# Computed Changes to a Nanobody Against a Zinc Ribbon Domain-Containing Protein

The target is the zinc ribbon domain-containing protein from Duganella guangzhouensis.

Target sequence: MRKCPSCAEVVKAEAVVCRFCQRELPAIEAPVKTQAQYEEEMLILMDKYSIFFDGFNYFYKKEKFPTFAAALEQAKAA

Starting nanobody, numbered sequentially along the chain: EVQLVESGGGLVQPGGSLRLSCAASDYTGIFSVMGWYRQAPGKGREFVAAIQSNGLTKYADSVKGRFTISRDNSKNTVYLQMNSLRAEDTAVYYCAAANLFSRGKGYWGQGTQVTVSS

Both the structures and the verdicts below come from computation; no binding was measured.

1. The first variant changed the starting nanobody, which served as the first incumbent, at four binder positions: V33F in CDR1, K58D in CDR2, and N99D and L100R in CDR3. It was less likely to bind, by the model, so the incumbent stayed. Two mutations added negative charge, one added positive charge and one enlarged a hydrophobic side chain. Neither design was placed on the target with any confidence, so contacts could not explain the result, and the four effects could not be separated.

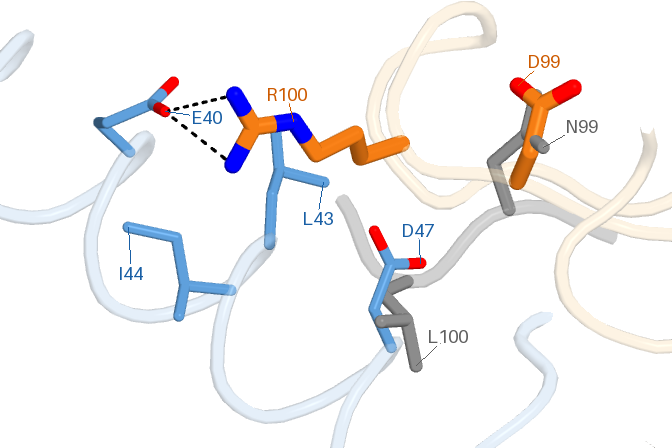
Close-up of L100R and N99D, with old side chains gray, new ones orange and target residues Glu40, Leu43, Ile44 and Asp47 blue; the old binder is laid onto the new pose. Throughout, dashed lines are the polar contacts of just the one model drawn; a bond that most other predictions lack is treated as absent in the text.

2. The next variant carried one mutation, R103D, in CDR3 of the binder. The modelled interface was essentially unchanged, and the incumbent was kept. The swap replaced a long, positively charged side chain with a short, negatively charged one. Since the model gave no dependable position for either version, there was no contact to credit or blame for this neutral result.

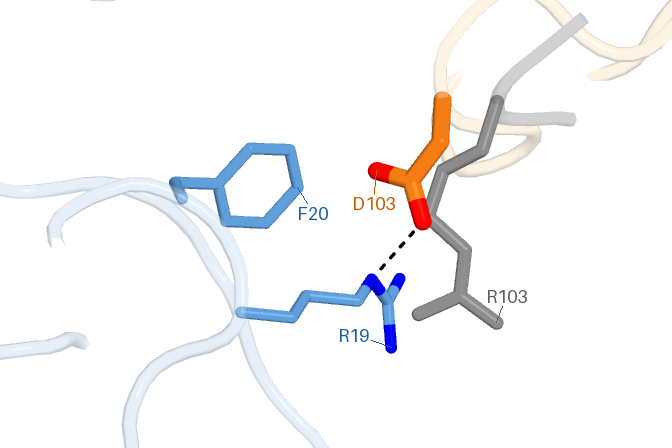
Close-up of R103D, with target residues Arg19 and Phe20.

3. In CDR2, N54W put a large aromatic ring where the binder had a small polar side chain. The variant was expected to be a weaker binder than the incumbent, which was retained. Greater bulk might have been unwelcome here, but that is only an inference from size: the predicted placement was too uncertain, before and after, to show what residue 54 touched.

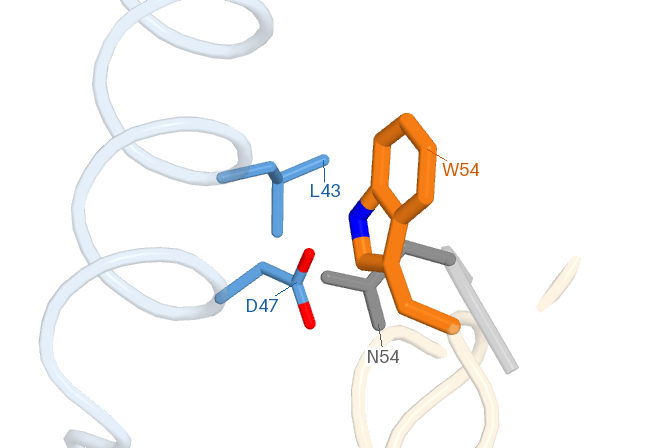
Close-up of N54W, with target residues Leu43 and Asp47.

4. A50L, also in CDR2, lengthened a small hydrophobic side chain on the binder without changing its character. The mutation was predicted to diminish binding, and alanine remained in the incumbent. Because hydrophobicity was preserved, the added size is the likelier problem. No trustworthy contacts were available to test that idea.

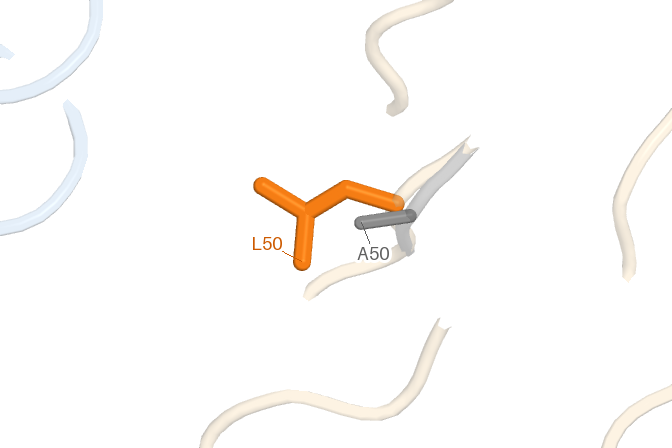
Close-up of A50L, with the old binder laid onto the new pose and no target residue close enough to be drawn.

5. The same binder position was then given an aromatic ring, A50F. This variant, too, was predicted to destabilize the complex relative to the incumbent, which went forward unchanged. Phenylalanine is bulkier than alanine, so the result fits the inference that position 50 had little room for a larger side chain. Again, the model offered no reliable pose from which to confirm it.

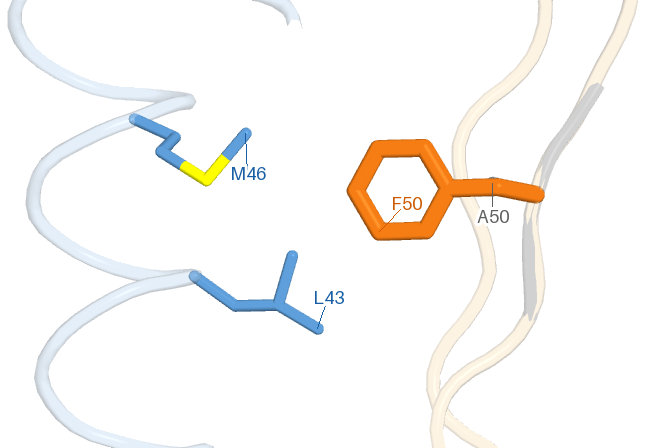
Close-up of A50F, with the old binder laid onto the new pose and target residues Leu43 and Met46.

6. Four mutations were combined next: S32Y in CDR1, Q52V and K58W in CDR2, and L100W in CDR3. The modelled interface deteriorated, and the incumbent was not replaced. The set brought in three large aromatic side chains and removed both the polar amide of Gln52 and the charge of Lys58. With neither binder confidently docked, the loss could not be assigned to any one of these changes.

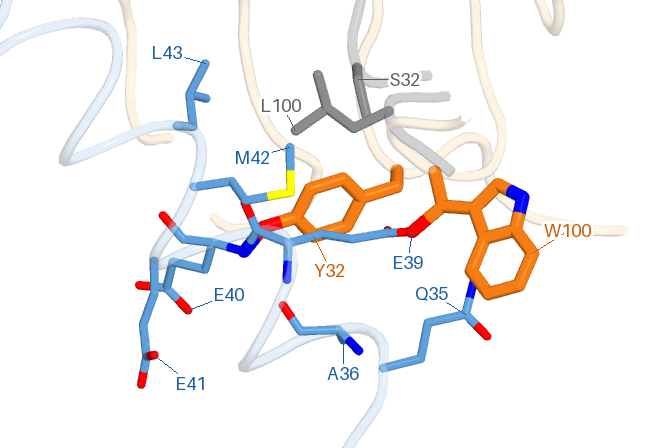
Close-up of L100W and S32Y, with target residues including Gln35, Glu39, Met42 and Leu43.

7. Another combination spanned all three loops: V33K in CDR1, A50W and S53M in CDR2, and L100P in CDR3. By the model, it was less likely to bind than the incumbent, which was kept. Lysine introduced charge at position 33, tryptophan greatly enlarged position 50, and proline restricted the backbone at position 100. Any of these might have hurt, but the uncertain placement left the cause open.

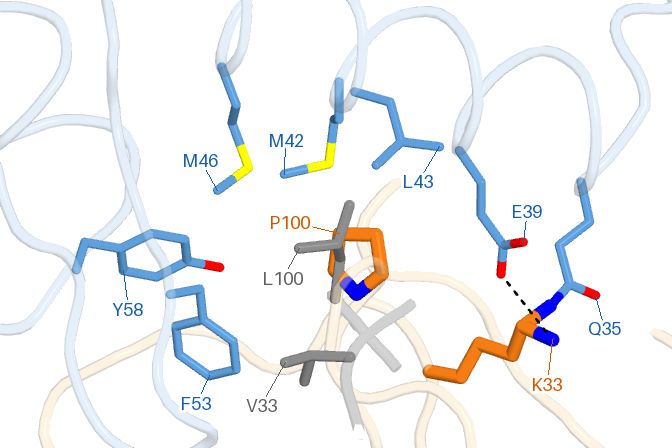
Close-up of L100P and V33K, with target residues including Glu39, Met42, Leu43 and Phe53.

8. S32A, a single mutation in CDR1, removed a hydroxyl group from the binder. It was predicted neither to boost nor to diminish binding, and serine stayed in the incumbent. The simplest inference is that this hydroxyl did little for the complex. Still, the computed structures were not secure enough to show whether residue 32 met the target at all.

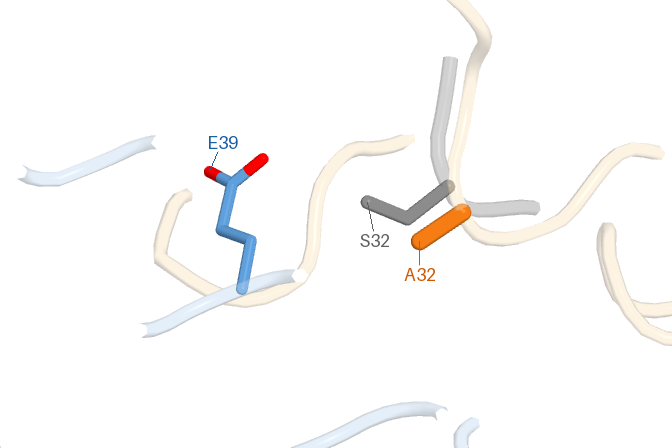
Close-up of S32A, with target residue Glu39.

9. This variant joined S32R in CDR1 to L56N in CDR2 and to L100N and F101H in CDR3. It was expected to be a weaker binder, and the incumbent held its place. Two leucines gave way to polar asparagines, and a phenylalanine to the more polar histidine, so lost hydrophobic character is a reasonable suspect. It remains a suspicion, because no contacts could be relied upon and the mutations came together.

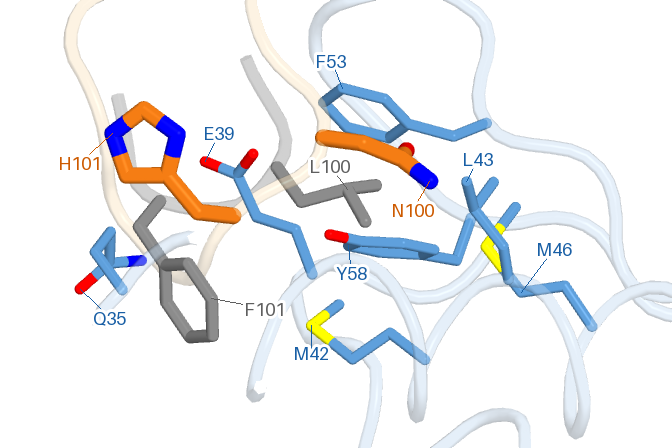
Close-up of L100N and F101H, with target residues including Gln35, Glu39, Met42 and Phe53.

10. L100D tested CDR3 position 100 of the binder alone, exchanging a hydrophobic side chain for an acidic one. The variant was predicted to destabilize the complex, so leucine was kept in the incumbent. This time no companion mutation clouded the comparison. A charged group was probably a poor substitute for leucine, although the model still lacked a convincing pose to show why.

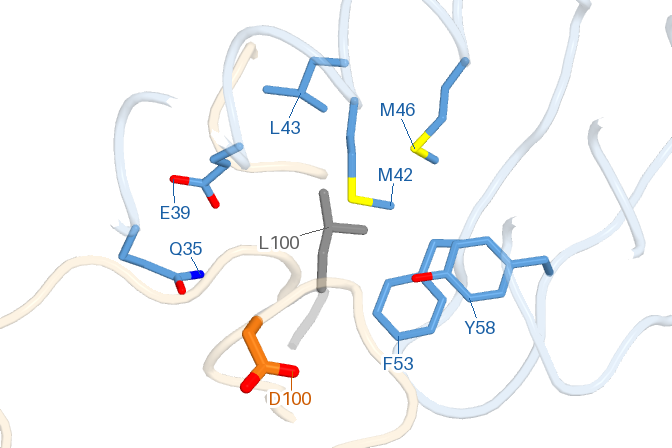
Close-up of L100D, with target residues including Glu39, Met42, Leu43 and Phe53.

11. S32D in CDR1, Q52F and K58T in CDR2, and L100F in CDR3 were tried together. The modelled interface again deteriorated, and the incumbent was carried on. Position 100 remained hydrophobic but became aromatic, while position 58 lost its charge and position 32 gained one. No firm placement emerged, so it was impossible to say which substitution mattered.

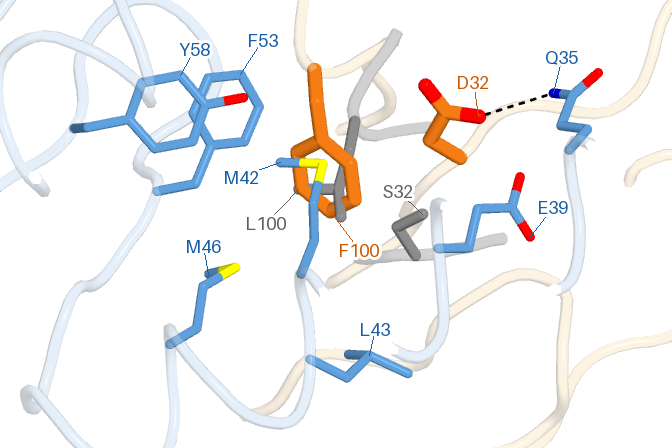
Close-up of L100F and S32D, with target residues including Glu39, Met42, Leu43 and Phe53.

12. The following variant combined S32G in CDR1, L56R in CDR2, and N99G and R103D in CDR3. It was predicted to stabilize the complex and became the new incumbent. Contacts could now be described: Arg56 formed a salt bridge with target Asp47 and packed on Phe52, while Asp103 paired with target Arg19 and also lay against Phe20. Gly32 and Gly99 made only slight contact, both with Glu39 and the latter also with Phe53. Opposite charges plausibly helped, but R103D had been neutral alone, and the other three mutations were not separated.

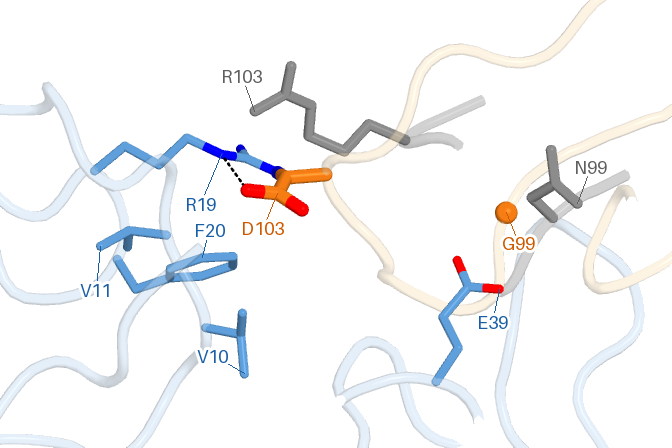
Close-up of R103D and N99G, with target residues Val10, Val11, Arg19, Phe20 and Glu39.

13. K105E reversed the charge of a binder side chain in CDR3. By the model, the variant was more likely to bind, and it replaced the incumbent. Neither Lys105 nor Glu105 held a lasting contact with the target. The one gain appeared elsewhere, where the binder's Leu100 now packed against target Phe53. That might have contributed, but the contacts did not show how the charge reversal would have caused it.

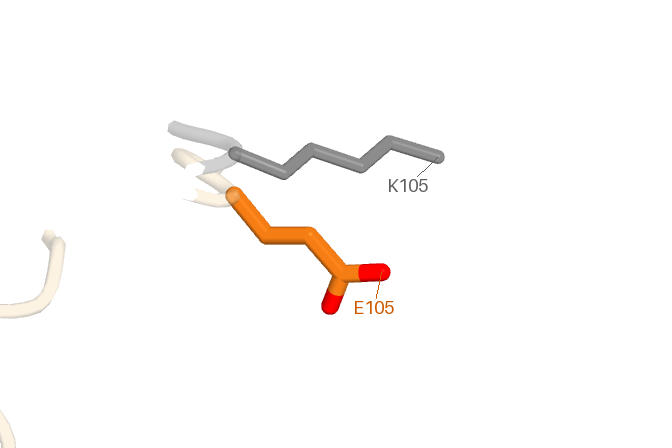
Close-up of K105E, with no target residue close enough to be drawn.

14. Next came G32Y in CDR1, Q52A and S53A in CDR2, and F101Y in CDR3. The variant was predicted to be a far weaker binder, and the incumbent remained. Before the change, Gln52 packed on target Phe52 and its side chain hydrogen-bonded to the backbone of Phe53; Phe101 packed against Val10, Gln35, Glu39 and Met42. Gly32 and Ser53 made only minor contacts, with Glu39 and Leu43 respectively. Afterward, the model could no longer place the binder reliably. Alanine cannot supply glutamine's side-chain hydrogen bond, a likely part of the loss, but the four effects were not isolated.

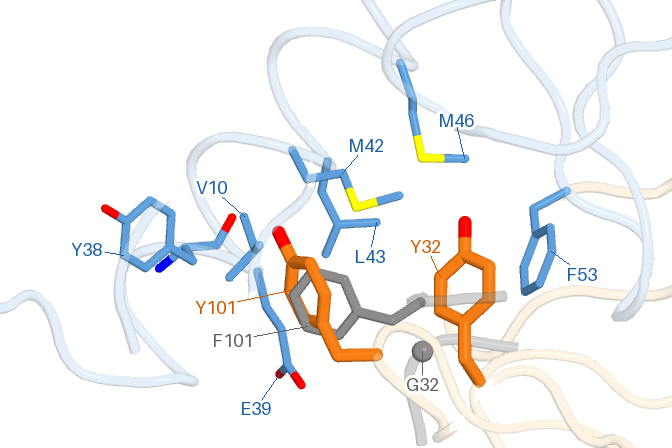
Close-up of F101Y and G32Y, with target residues including Val10, Glu39, Met42 and Phe53.

15. S102T added a methyl group to a CDR3 side chain while keeping its hydroxyl. The mutation was predicted to diminish binding, so serine was retained. Ser102 had packed on target Phe53 and Tyr58, formed a backbone hydrogen bond to Tyr58, and used its side chain to hydrogen-bond to the backbone of Pro66. Thr102 kept the packing but lost both hydrogen bonds. The extra bulk may have disturbed them, since the hydroxyl itself was still present.

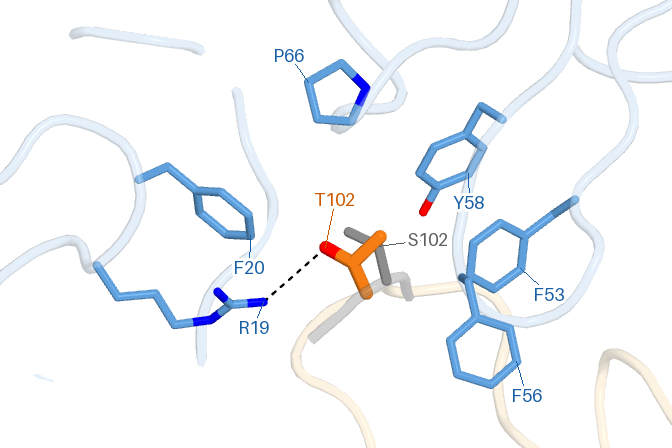
Close-up of S102T, with target residues including Phe53, Tyr58 and Pro66.

16. At the neighboring CDR3 position, F101R exchanged an aromatic side chain for a long, positively charged one. The modelled interface deteriorated, and the incumbent was kept. Phe101's packing against target Val10, Gln35, Glu39 and Met42 disappeared, replaced by packing of Arg101 on Tyr38 alone. The salt bridge between the binder's Asp103 and target Arg19 was lost as well. Arginine probably could not reproduce the hydrophobic contact that phenylalanine had made.

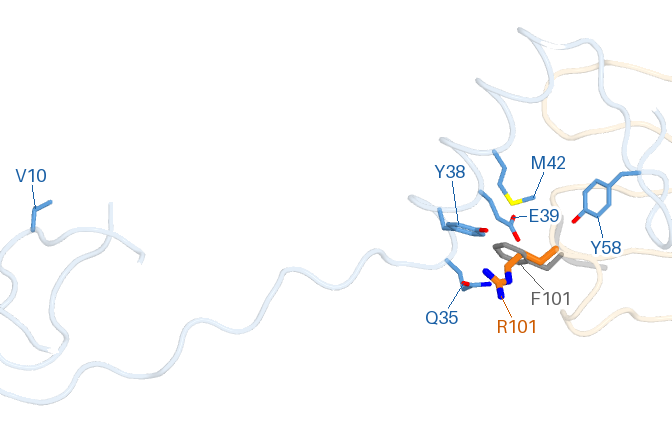
Close-up of F101R, with target residues including Gln35, Tyr38, Glu39 and Met42.

17. G106K gave a side chain to a CDR3 position that had none. This mutation was predicted to boost binding, and the variant became the incumbent. Gly106 had made no lasting contact with the target. Lys106 packed on Phe56, and its side chain formed a hydrogen bond to the backbone of Gly55. These new contacts offer a direct, though still inferred, reason for the gain.

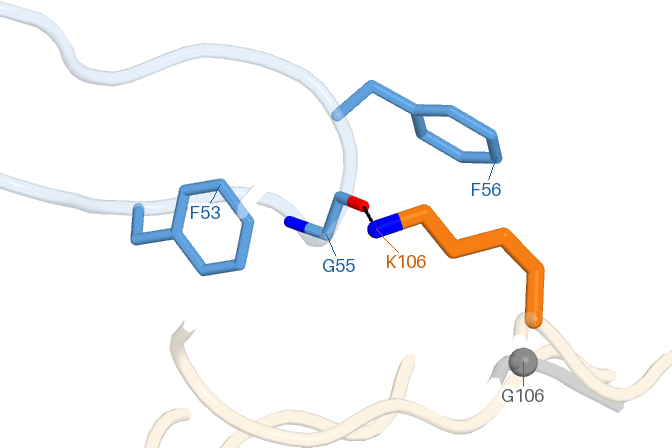
Close-up of G106K, with target residues Phe53, Gly55 and Phe56.

18. L100K replaced a hydrophobic CDR3 side chain with a positively charged one. The complex was predicted to be far less stable, and the incumbent was left unchanged. Leu100 had packed on target Glu39, Met42, Leu43 and Phe53, while its backbone hydrogen-bonded to Glu39 and Tyr58. With lysine there, the model lost its confident placement of the whole binder. A charged side chain was probably ill suited to this largely hydrophobic contact, even with acidic Glu39 nearby.

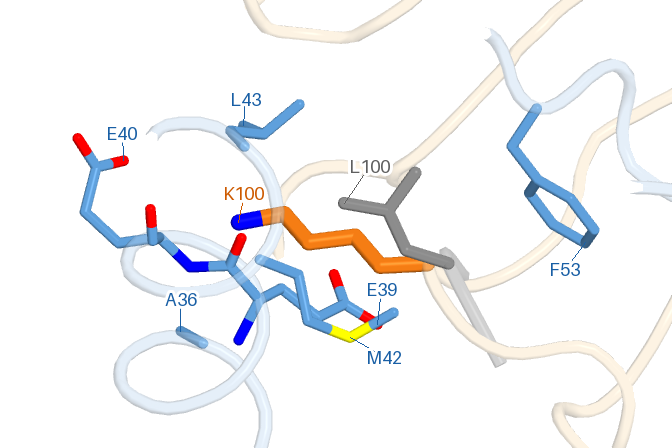
Close-up of L100K, with the variant laid onto the earlier design's pose and target residues including Glu39, Met42, Leu43 and Phe53.

The overall best design was therefore the variant that introduced G106K, which also carried S32G, L56R, N99G, R103D and K105E. It was predicted to be a far stronger binder than the starting nanobody, with moderate confidence in its modelled interface.

Final nanobody: EVQLVESGGGLVQPGGSLRLSCAASDYTGIFGVMGWYRQAPGKGREFVAAIQSNGRTKYADSVKGRFTISRDNSKNTVYLQMNSLRAEDTAVYYCAAAGLFSDGEKYWGQGTQVTVSS

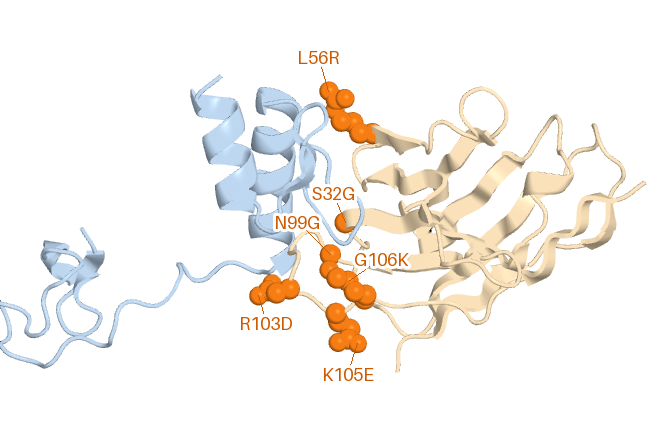
The whole final complex, with the target pale blue, the binder pale orange and the side chains that differ from the start shown as orange spheres.

What the predictions favor is a binder whose CDR3 presents hydrophobic side chains to the target's Gln35–Leu43 stretch and Phe53. Leucine suited position 100: aspartate and lysine each did worse alone, and every other replacement there lost ground in combination. Phenylalanine suited position 101; arginine was worse by itself, while histidine and tyrosine were tested only alongside other changes. Beside them, small Ser102 supplied hydrogen bonds that threonine did not keep.

In CDR2, the predictions favor a small residue at position 50, where Ala50 packed on target Phe52 and Asp54 and both leucine and phenylalanine were worse alone. Asn54, which packed on Leu43, was preferred to tryptophan. Gln52 offered both packing and a side-chain hydrogen bond, but its replacements were never tested alone. The same caution applies to Val33 in CDR1 and to Lys58.

Positive side chains looked useful where they had a clear partner: Arg56 with target Asp47, and Lys106 with the backbone of Gly55 and the ring of Phe56. Only the lysine was isolated as a gain. Glu105 also helped alone, for reasons the contacts left unclear. Asp103 was neutral by itself at the start, and its salt bridge with Arg19 was not among the main contacts of the final model. The changes to avoid first, on these predictions, are charge at positions 100 and 101, and added bulk at positions 50, 54 and 102.